# Supplementary Note: Sequential Replacements in a Nanobody Directed at a DUF3006 Domain-Containing Protein

The target was a DUF3006 domain-containing protein from Eubacteriales, and the binder was a 125-residue nanobody. Both chains are numbered sequentially from the first residue shown, so nanobody positions do not follow an antibody numbering scheme.

Target sequence: MQKTYTVIEIYEADFGCEERPEGQETMVGIRLKAEDGEEIHRQEADAELYAQNINEGDKVIFIEGRIEKQC

Starting binder sequence: QVQLVESGGGLVQAGGSLRLSCAASGRTSSIYNMGWFRQAPGKEREFVAAIILSGGSTYYADSVKGRFTISRDNAKNTVYLQMNSLKPEDTAVYYCAADRYYMLGSTNEDLYAYWGQGTQVTVSS

The predicted pose of the binder on its target:
Amino acid sequence: MQKTYTVIEIYEADFGCEERPEGQETMVGIRLKAEDGEEIHRQEADAELYAQNINEGDKVIFIEGRIEKQC
Amino acid sequence: QVQLVESGGGLVQAGGSLRLSCAASGRTSSIYNMGWFRQAPGKEREFVAAIILSGGSTYYADSVKGRFTISRDNAKNTVYLQMNSLKPEDTAVYYCAADRYYMLGSTNEDLYAYWGQGTQVTVSS
Repeated sequence: MQKTYTVIEIYEADFGCEERPEGQETMVGIRLKAEDGEEIHRQEADAELYAQNINEGDKVIFIEGRIEKQC
Repeated sequence: QVQLVESGGGLVQAGGSLRLSCAASGRTSSIYNMGWFRQAPGKEREFVAAIILSGGSTYYADSVKGRFTISRDNAKNTVYLQMNSLKPEDTAVYYCAADRYYMLGSTNEDLYAYWGQGTQVTVSS
């Protein structure tokens, strides 16, 4: 059974001043918190969050590195 | 799109050392995190160590701190696990894992997209 995280914050990621290579997706940062207190900062593709309608407060899991929205 | 191949496993006496290697090939420019997990017979796979490639930060499970060191050779797209002072309880299949996204703070295997086939480490008493 996959561990469930709550999306605490979605933010413009501070990746420094590096220029993005052509063809790379726009990335955002998310801060996630599990019930056991584990806290994660991770990049996610902005388009993936929009496609699944993932917003702050939502619950998510991960499957083989892919974020999935829970209800 | 990314392939990971572990090597360096084998049989070793307690107190000995081994160095595992994980070579990445394919679209390796998109990998931001690499790490090691292990699975002993009859147990769930557990986190061992990880390295964040953009800053070089490392993380270790409590059971291996001070004995194991994770490192990377950027030129070879290879990550190493130096295992010293080995104990029989370190016996397991060791898996290399990698992910395309920067992440900080997680030991959860479900966050890793790419996995190697594993290499057996056996520590005899």

Structures and binding effects alike were computed by a structure prediction model; they are plausible estimates, and nothing here was measured.

## The site and the starting interface

The modelled site lay largely on target strands, centred on Ile40, His41, Arg42 and Gln43, with Phe62, Glu64 and Gly65 along one side and Met27, Glu44 and Glu48 also nearby. It therefore combined a basic residue, several acids and some exposed hydrophobic surface.

The binder met it mainly through CDR3. Binder Asp99 formed a salt bridge with target Arg42, and Tyr101 packed against Met27, Arg42 and Gln43. The backbones of Tyr102 and Leu104 paired with those of Gln43 and His41. Ser106 hydrogen-bonded to Glu38, Asn108 to Tyr5, and Asp110 and Leu111 both packed on Phe62. Each variant below is compared with the parent sequence, meaning the best design up to that point.

## Asp99→His/Met103→Tyr/Thr107→Lys

The predicted affinity of the Asp99→His/Met103→Tyr/Thr107→Lys variant for the target decreased greatly, and the parent sequence was retained. In the parent, Asp99 paired with target Arg42, Met103 packed on the same arginine, and Thr107 lay only lightly against Glu38. The variant's placement was too uncertain for its new contacts to be read. Histidine is a poor substitute for an acid facing an arginine, which may have contributed, but the three replacements were not separated.

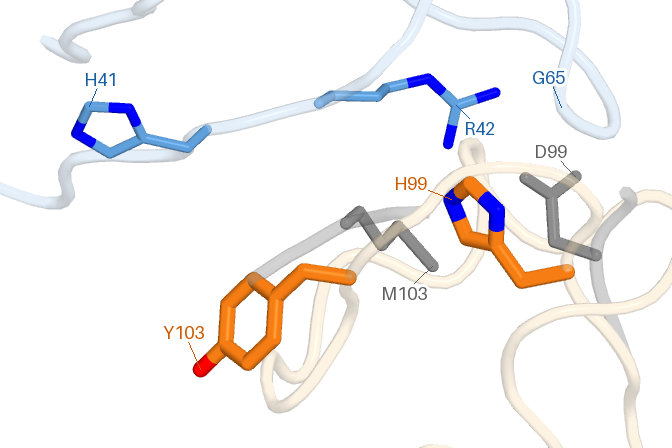
Close-up of Asp99→His and Met103→Tyr, with the old side chains in gray, the new ones in orange and target residues His41, Arg42 and Gly65 in blue; the variant is laid onto the earlier design's pose. Each close-up shows one of several predicted models, with close polar atoms joined by dashes; the text follows the consensus of the predictions, so the two can differ.

## Ser106→Ala

Provided Ser106→Ala was present, the binder's hold on the target was predicted to tighten plainly. The replacement was carried forward into a new parent sequence. Ser106 had hydrogen-bonded to target Glu38 and packed on Ile40, whereas Ala106 made no lasting contact. Binder Leu111 also lost its packing on Arg42. The contacts do not explain this gain, since those listed were only lost; the hydrogen bond to Glu38 was evidently not essential in the model.

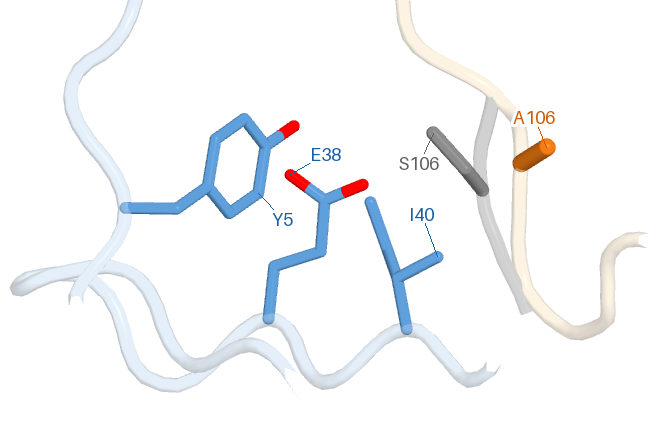
Close-up of Ser106→Ala with target residues Tyr5, Glu38 and Ile40.

## Asp99→Ala/Gly105→Glu/Tyr112→Phe

If Asp99→Ala/Gly105→Glu/Tyr112→Phe was introduced into the binder, binding to the target was predicted to weaken plainly. The parent sequence was kept. Ala99 could not maintain the salt bridge to target Arg42. Gly105 had brushed Glu38, Glu39 and Ile40, but Glu105 held no stable contact, while Phe112 kept the slight contact of Tyr112 with Glu64 and Gly65. Elsewhere, Leu111 regained packing on Arg42 and Asp110 lost its backbone pairing with Glu64. Unfavourable charge changes at positions 99 and 105 are a reasonable inference, although neither was isolated.

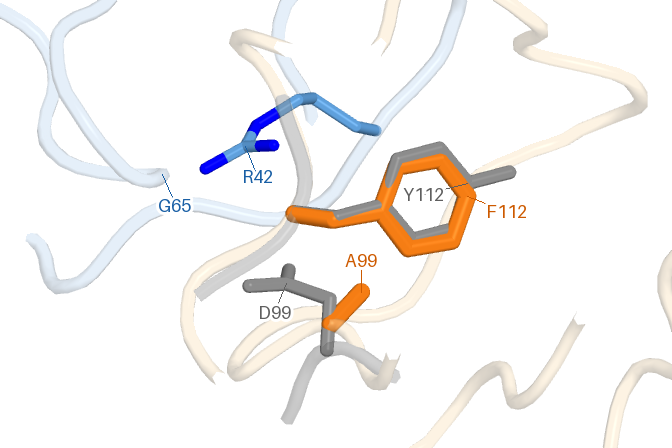
Close-up of Asp99→Ala and Tyr112→Phe with target residues Arg42 and Gly65.

## Tyr102→Phe/Tyr112→Arg

The interaction between the target and the Tyr102→Phe/Tyr112→Arg variant was predicted to suffer severely, so neither replacement was carried forward. Tyr102 had packed on target Gln43 and paired with it through the backbone; Tyr112 had only grazed Glu64 and Gly65. No dependable placement emerged for the variant. Charge offers no ready explanation, because an arginine near Glu64 might have been expected to suit, and the pair left open which replacement was responsible.

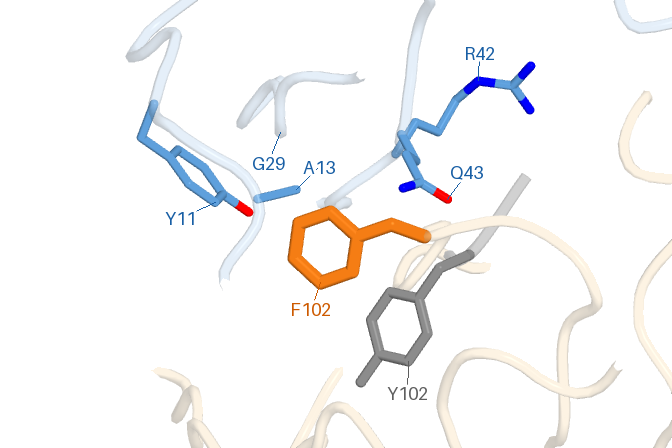
Close-up of Tyr102→Phe with target residues Tyr11, Ala13, Gly29, Arg42 and Gln43.

## Tyr101→Phe/Leu104→Phe/Asp110→Glu

The binder was changed by Tyr101→Phe/Leu104→Phe/Asp110→Glu. What followed for predicted binding was a plain impairment, and the parent sequence stood. Phe101 still packed on target Met27 and Arg42 but no longer on Gln43. Phe104 preserved the backbone pairing with His41. Glu110 preserved the packing on Phe62 and the backbone pairing with Glu64 and Gly65, and also reached Gln2. The backbone of Thr107 gained a hydrogen bond to Glu38. With so much retained, the contacts do not account for the loss.

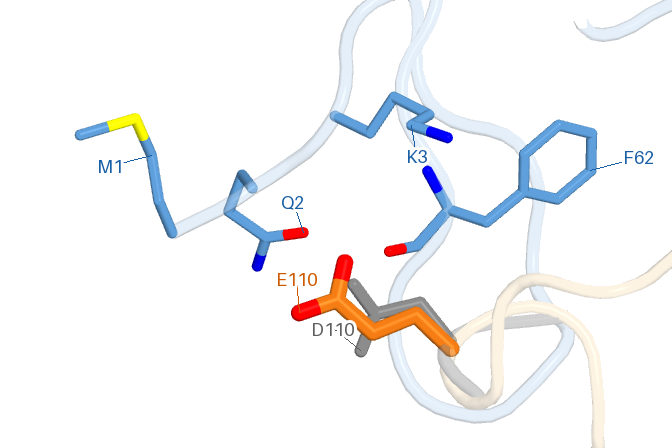
Close-up of Asp110→Glu with target residues Met1, Gln2, Lys3 and Phe62.

## Tyr102→Phe/Met103→Gln

Computed effect of Tyr102→Phe/Met103→Gln in the binder: it plainly strengthened binding to the target. Both replacements entered the parent sequence. Phe102 kept its packing and backbone pairing with target Gln43 and added packing on Phe15. Gln103 still packed on Arg42, as Met103 had, and also hydrogen-bonded to it. Leu111 again packed on Arg42. An aromatic ring beside Phe15 and a polar amide beside Arg42 both make chemical sense, but their shares of the gain are unknown.

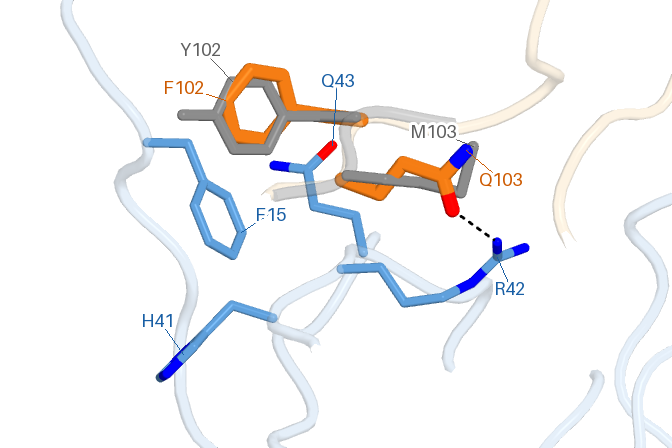
Close-up of Tyr102→Phe and Met103→Gln with target residues Phe15, His41, Arg42 and Gln43.

## Tyr32→Phe/Leu111→Pro/Tyr112→Phe

The predicted affinity of the Tyr32→Phe/Leu111→Pro/Tyr112→Phe variant for the target decreased greatly, and the parent sequence was unchanged. Tyr32, in CDR1, had packed on target Glu18 and Arg20 and hydrogen-bonded to Arg20. Leu111 had packed on Ile40, Arg42 and Phe62, while Tyr112 touched Glu64 and Gly65 only slightly. The variant could not be placed with confidence. Replacing the well-packed Leu111 with a smaller, rigid proline is a plausible cause, though not an isolated one.

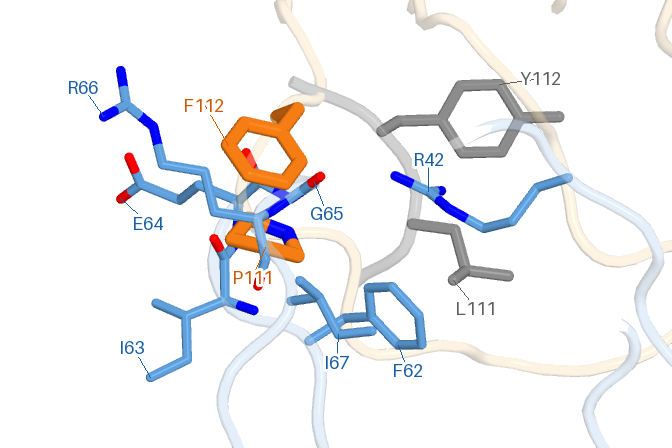
Close-up of Leu111→Pro and Tyr112→Phe with target residues Arg42, Phe62, Ile63, Glu64, Gly65, Arg66 and Ile67, the variant being laid onto the earlier design's pose.

## Arg100→Asp/Leu104→Phe/Asp110→Asn

Provided Arg100→Asp/Leu104→Phe/Asp110→Asn was present, the binder's hold on the target was predicted to stay about the same. The replacements were not adopted. Arg100 had barely met target Arg66, and Asp100 met nothing consistently. Phe104 retained the backbone pairing with His41. Asn110 retained packing on Phe62 and backbone pairing with Gly65, and gained a hydrogen bond to Gln2. Ala106 now packed on Ile40 and Asn108 on Lys3. These extra contacts brought no clear predicted benefit, for reasons the model's contacts do not show.

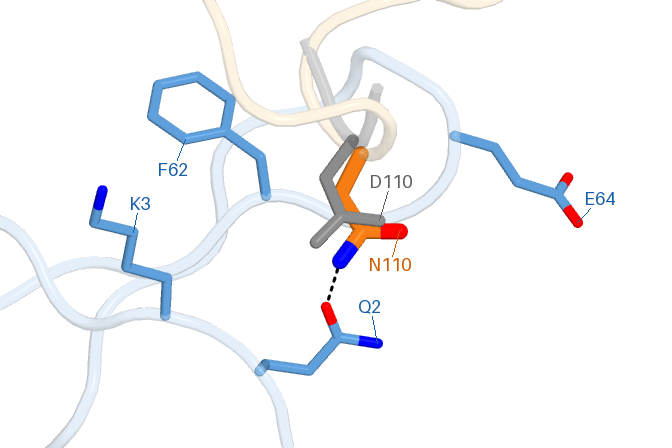
Close-up of Asp110→Asn with target residues Gln2, Lys3, Phe62 and Glu64.

## Gly55→Ser/Tyr101→Arg/Thr107→Arg

If Gly55→Ser/Tyr101→Arg/Thr107→Arg was introduced into the binder, binding to the target was predicted to improve plainly. All three replacements joined the parent sequence. Tyr101 had packed on target Met27, Gln43 and Glu44; Arg101 packed on Met27, Arg42 and Glu44 and formed salt bridges with Glu44 and Glu48. Position 55, in CDR2, had no steady target contact before or after, and position 107 stayed at the edge of Glu38. The new charge pairing at Arg101 is the likeliest contributor, although the three were not tested apart.

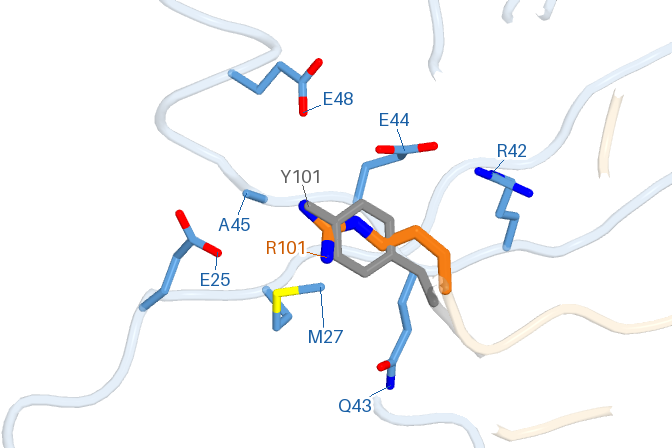
Close-up of Tyr101→Arg with target residues Glu25, Met27, Arg42, Gln43, Glu44, Ala45 and Glu48.

## Arg101→Pro

The interaction between the target and the Arg101→Pro variant was predicted to suffer severely, and Arg101 stayed in the parent sequence. Arg101 had packed on target Met27, Arg42 and Glu44 and bridged to Glu44 and Glu48. With Pro101, the model no longer settled on a reliable placement. Proline carries no charge to offer those acids and is also rigid; either property could have contributed.

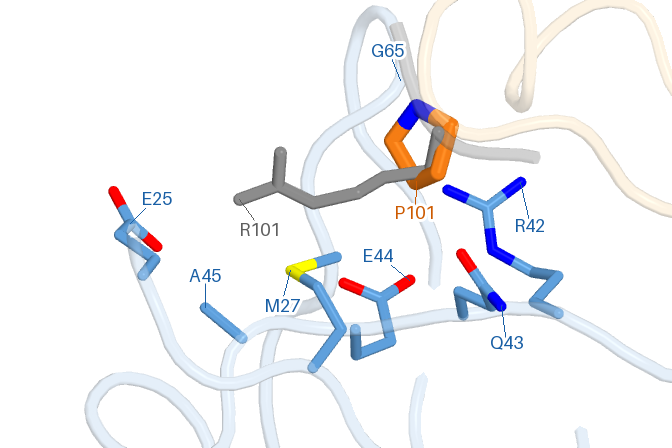
Close-up of Arg101→Pro with target residues Glu25, Met27, Arg42, Gln43, Glu44, Ala45 and Gly65.

## Asp110→Pro

The binder was changed by Asp110→Pro. What followed for predicted binding was a large impairment, and the parent sequence was kept. Pro110 retained both the packing on target Phe62 and the backbone pairing with Gly65. Phe102 even gained packing on His41 and a backbone hydrogen bond to Gln43, while Arg101 lost its packing on Met27. The contacts do not explain so large a drop; strain from proline's rigidity is possible.

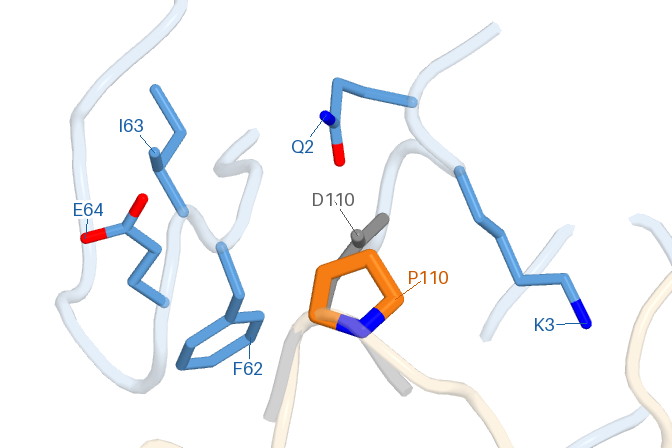
Close-up of Asp110→Pro with target residues Gln2, Lys3, Phe62, Ile63 and Glu64.

## Arg100→Asp/Phe102→Tyr

Computed effect of Arg100→Asp/Phe102→Tyr in the binder: it left binding to the target about as it was. The parent sequence did not change. Arg100 had packed on target Arg66 with like charges close by at Arg42 and Arg66; Asp100 relieved that crowding but formed no steady contact. Tyr102 kept the contacts with Phe15 and Gln43, added packing on His41 and gained a backbone hydrogen bond to Gln43. Arg101 lost its packing on Glu44 and its bridge to Glu48. Gains and losses may have offset one another.

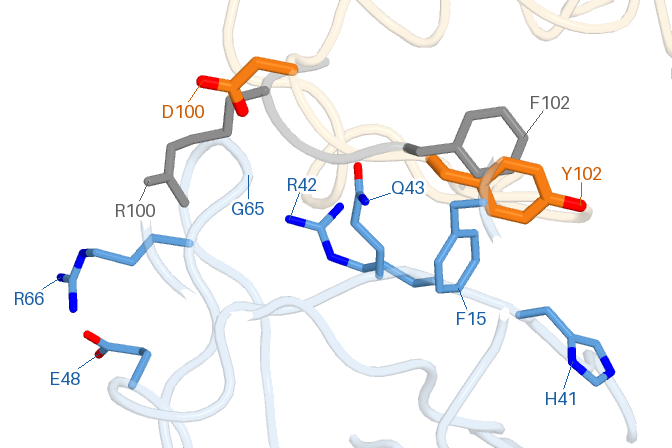
Close-up of Phe102→Tyr and Arg100→Asp with target residues Phe15, His41, Arg42, Gln43, Glu48, Gly65 and Arg66.

## Leu104→Met

The predicted affinity of the Leu104→Met variant for the target decreased plainly, and Leu104 was retained. Met104 kept the backbone pairing with target His41 but lost the side-chain packing on it. Arg101 also lost its bridge to Glu48, while Phe102 gained a backbone hydrogen bond to Gln43 and Asn108 packed on Lys3. As both side chains are hydrophobic, the lost packing is a better candidate than any change in polarity.

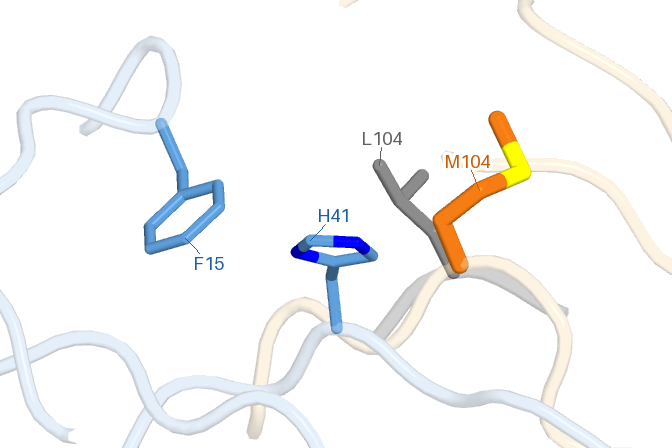
Close-up of Leu104→Met with target residues Phe15 and His41.

## Phe102→Gln

Provided Phe102→Gln was present, the binder's hold on the target was predicted to remain about the same. The replacement was not carried forward. Gln102 gave up the packing on target Phe15 but kept the packing and backbone pairing with Gln43, to which its side chain added a hydrogen bond. Arg101 lost its bridge to Glu48. The new polar contact may have compensated for the lost aromatic one.

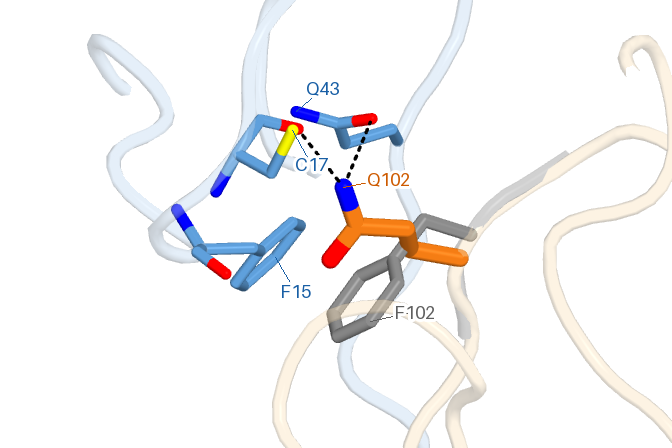
Close-up of Phe102→Gln with target residues Phe15, Cys17 and Gln43.

## Gly105→Val/Asp110→Glu/Tyr112→Asn

If Gly105→Val/Asp110→Glu/Tyr112→Asn was introduced into the binder, binding to the target was predicted to weaken greatly. The parent sequence was retained. Gly105 had lightly touched target Glu38, Glu39 and Ile40; Asp110 had packed on Phe62 and paired with Gly65; Tyr112 had skimmed Glu64 and Gly65. None of the replacements could be assigned a trustworthy contact. Added bulk at Gly105 is one possible cause, but the set did not isolate it.

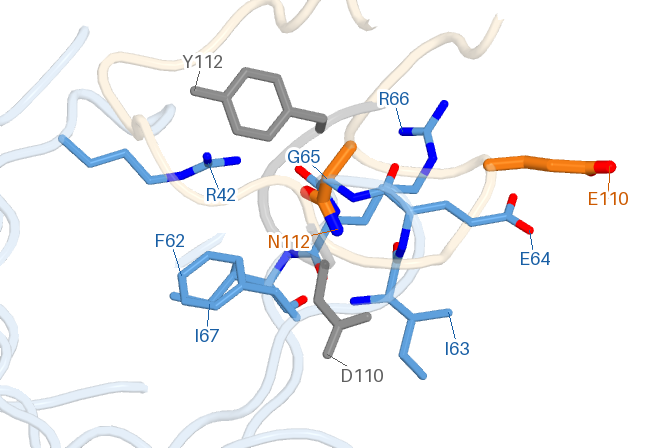
Close-up of Asp110→Glu and Tyr112→Asn with target residues Arg42, Phe62, Ile63, Glu64, Gly65, Arg66 and Ile67, the variant being laid onto the earlier design's pose.

## Phe102→Leu

The interaction between the target and the Phe102→Leu variant was predicted to suffer severely, and Phe102 remained in place. Leu102 preserved the packing and backbone pairing with target Gln43 but lost Phe15, and Arg101 lost its bridge to Glu48. The glutamine variant had shown those same losses without a clear penalty, so they cannot explain the result alone. Leucine offers neither an aromatic ring nor a polar group, which may be why it fared differently.

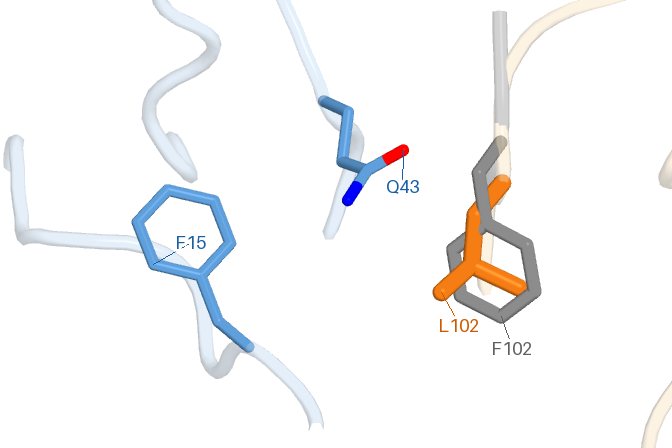
Close-up of Phe102→Leu with target residues Phe15 and Gln43.

## The final design

The best design overall was the parent sequence established by Gly55→Ser/Tyr101→Arg/Thr107→Arg, which also carried Ser106→Ala and Tyr102→Phe/Met103→Gln. It was predicted to bind far better than the starting design, with moderate confidence in its interface.

Final binder sequence: QVQLVESGGGLVQAGGSLRLSCAASGRTSSIYNMGWFRQAPGKEREFVAAIILSSGSTYYADSVKGRFTISRDNAKNTVYLQMNSLKPEDTAVYYCAADRRFQLGARNEDLYAYWGQGTQVTVSS

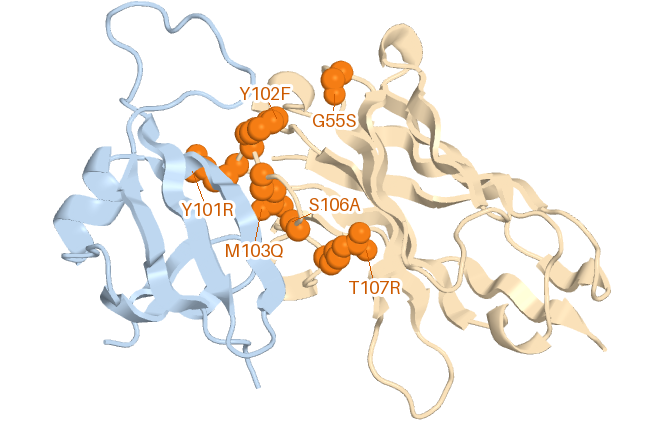
The whole final complex, with the target in pale blue, the binder in pale orange and the side chains that differ from the start shown as orange spheres.

## What this target wants from a binder

The predictions favor a CDR3 that runs along the target's His41–Gln43 strand, with each side chain matched to its neighbours. Position 101 favored a long, basic side chain facing Glu44 and Glu48, and proline there was strongly disfavored. Position 102 favored an aromatic residue near Phe15 and Gln43; glutamine was tolerated, but leucine was not. Glutamine at 103 suited Arg42, although its benefit was never separated from that of Phe102.

Leucine at 104 was preferred to methionine, while phenylalanine there appeared only in mixed sets with differing outcomes. Leu111 supplied hydrophobic packing on Ile40, Arg42 and Phe62, and its proline replacement failed only in company. At 110, aspartate served well and proline was clearly disfavored; asparagine was tolerated within a neutral set, and glutamate appeared only in losing ones. Alanine at 106 was favored over serine despite making fewer contacts.

Some advice must stay tentative. An acid at 99 and glycine at 105 seem worth keeping, since every variant that changed them was predicted to be worse, but always alongside other replacements. The same holds for Tyr112. Asn108, which hydrogen-bonded to Tyr5, was never tested. Overall, the predictions favor basic side chains toward the Glu44/Glu48 acids, a polar partner for Arg42, and aromatic or hydrophobic packing near Phe15 and Phe62, and they advise against proline within this loop.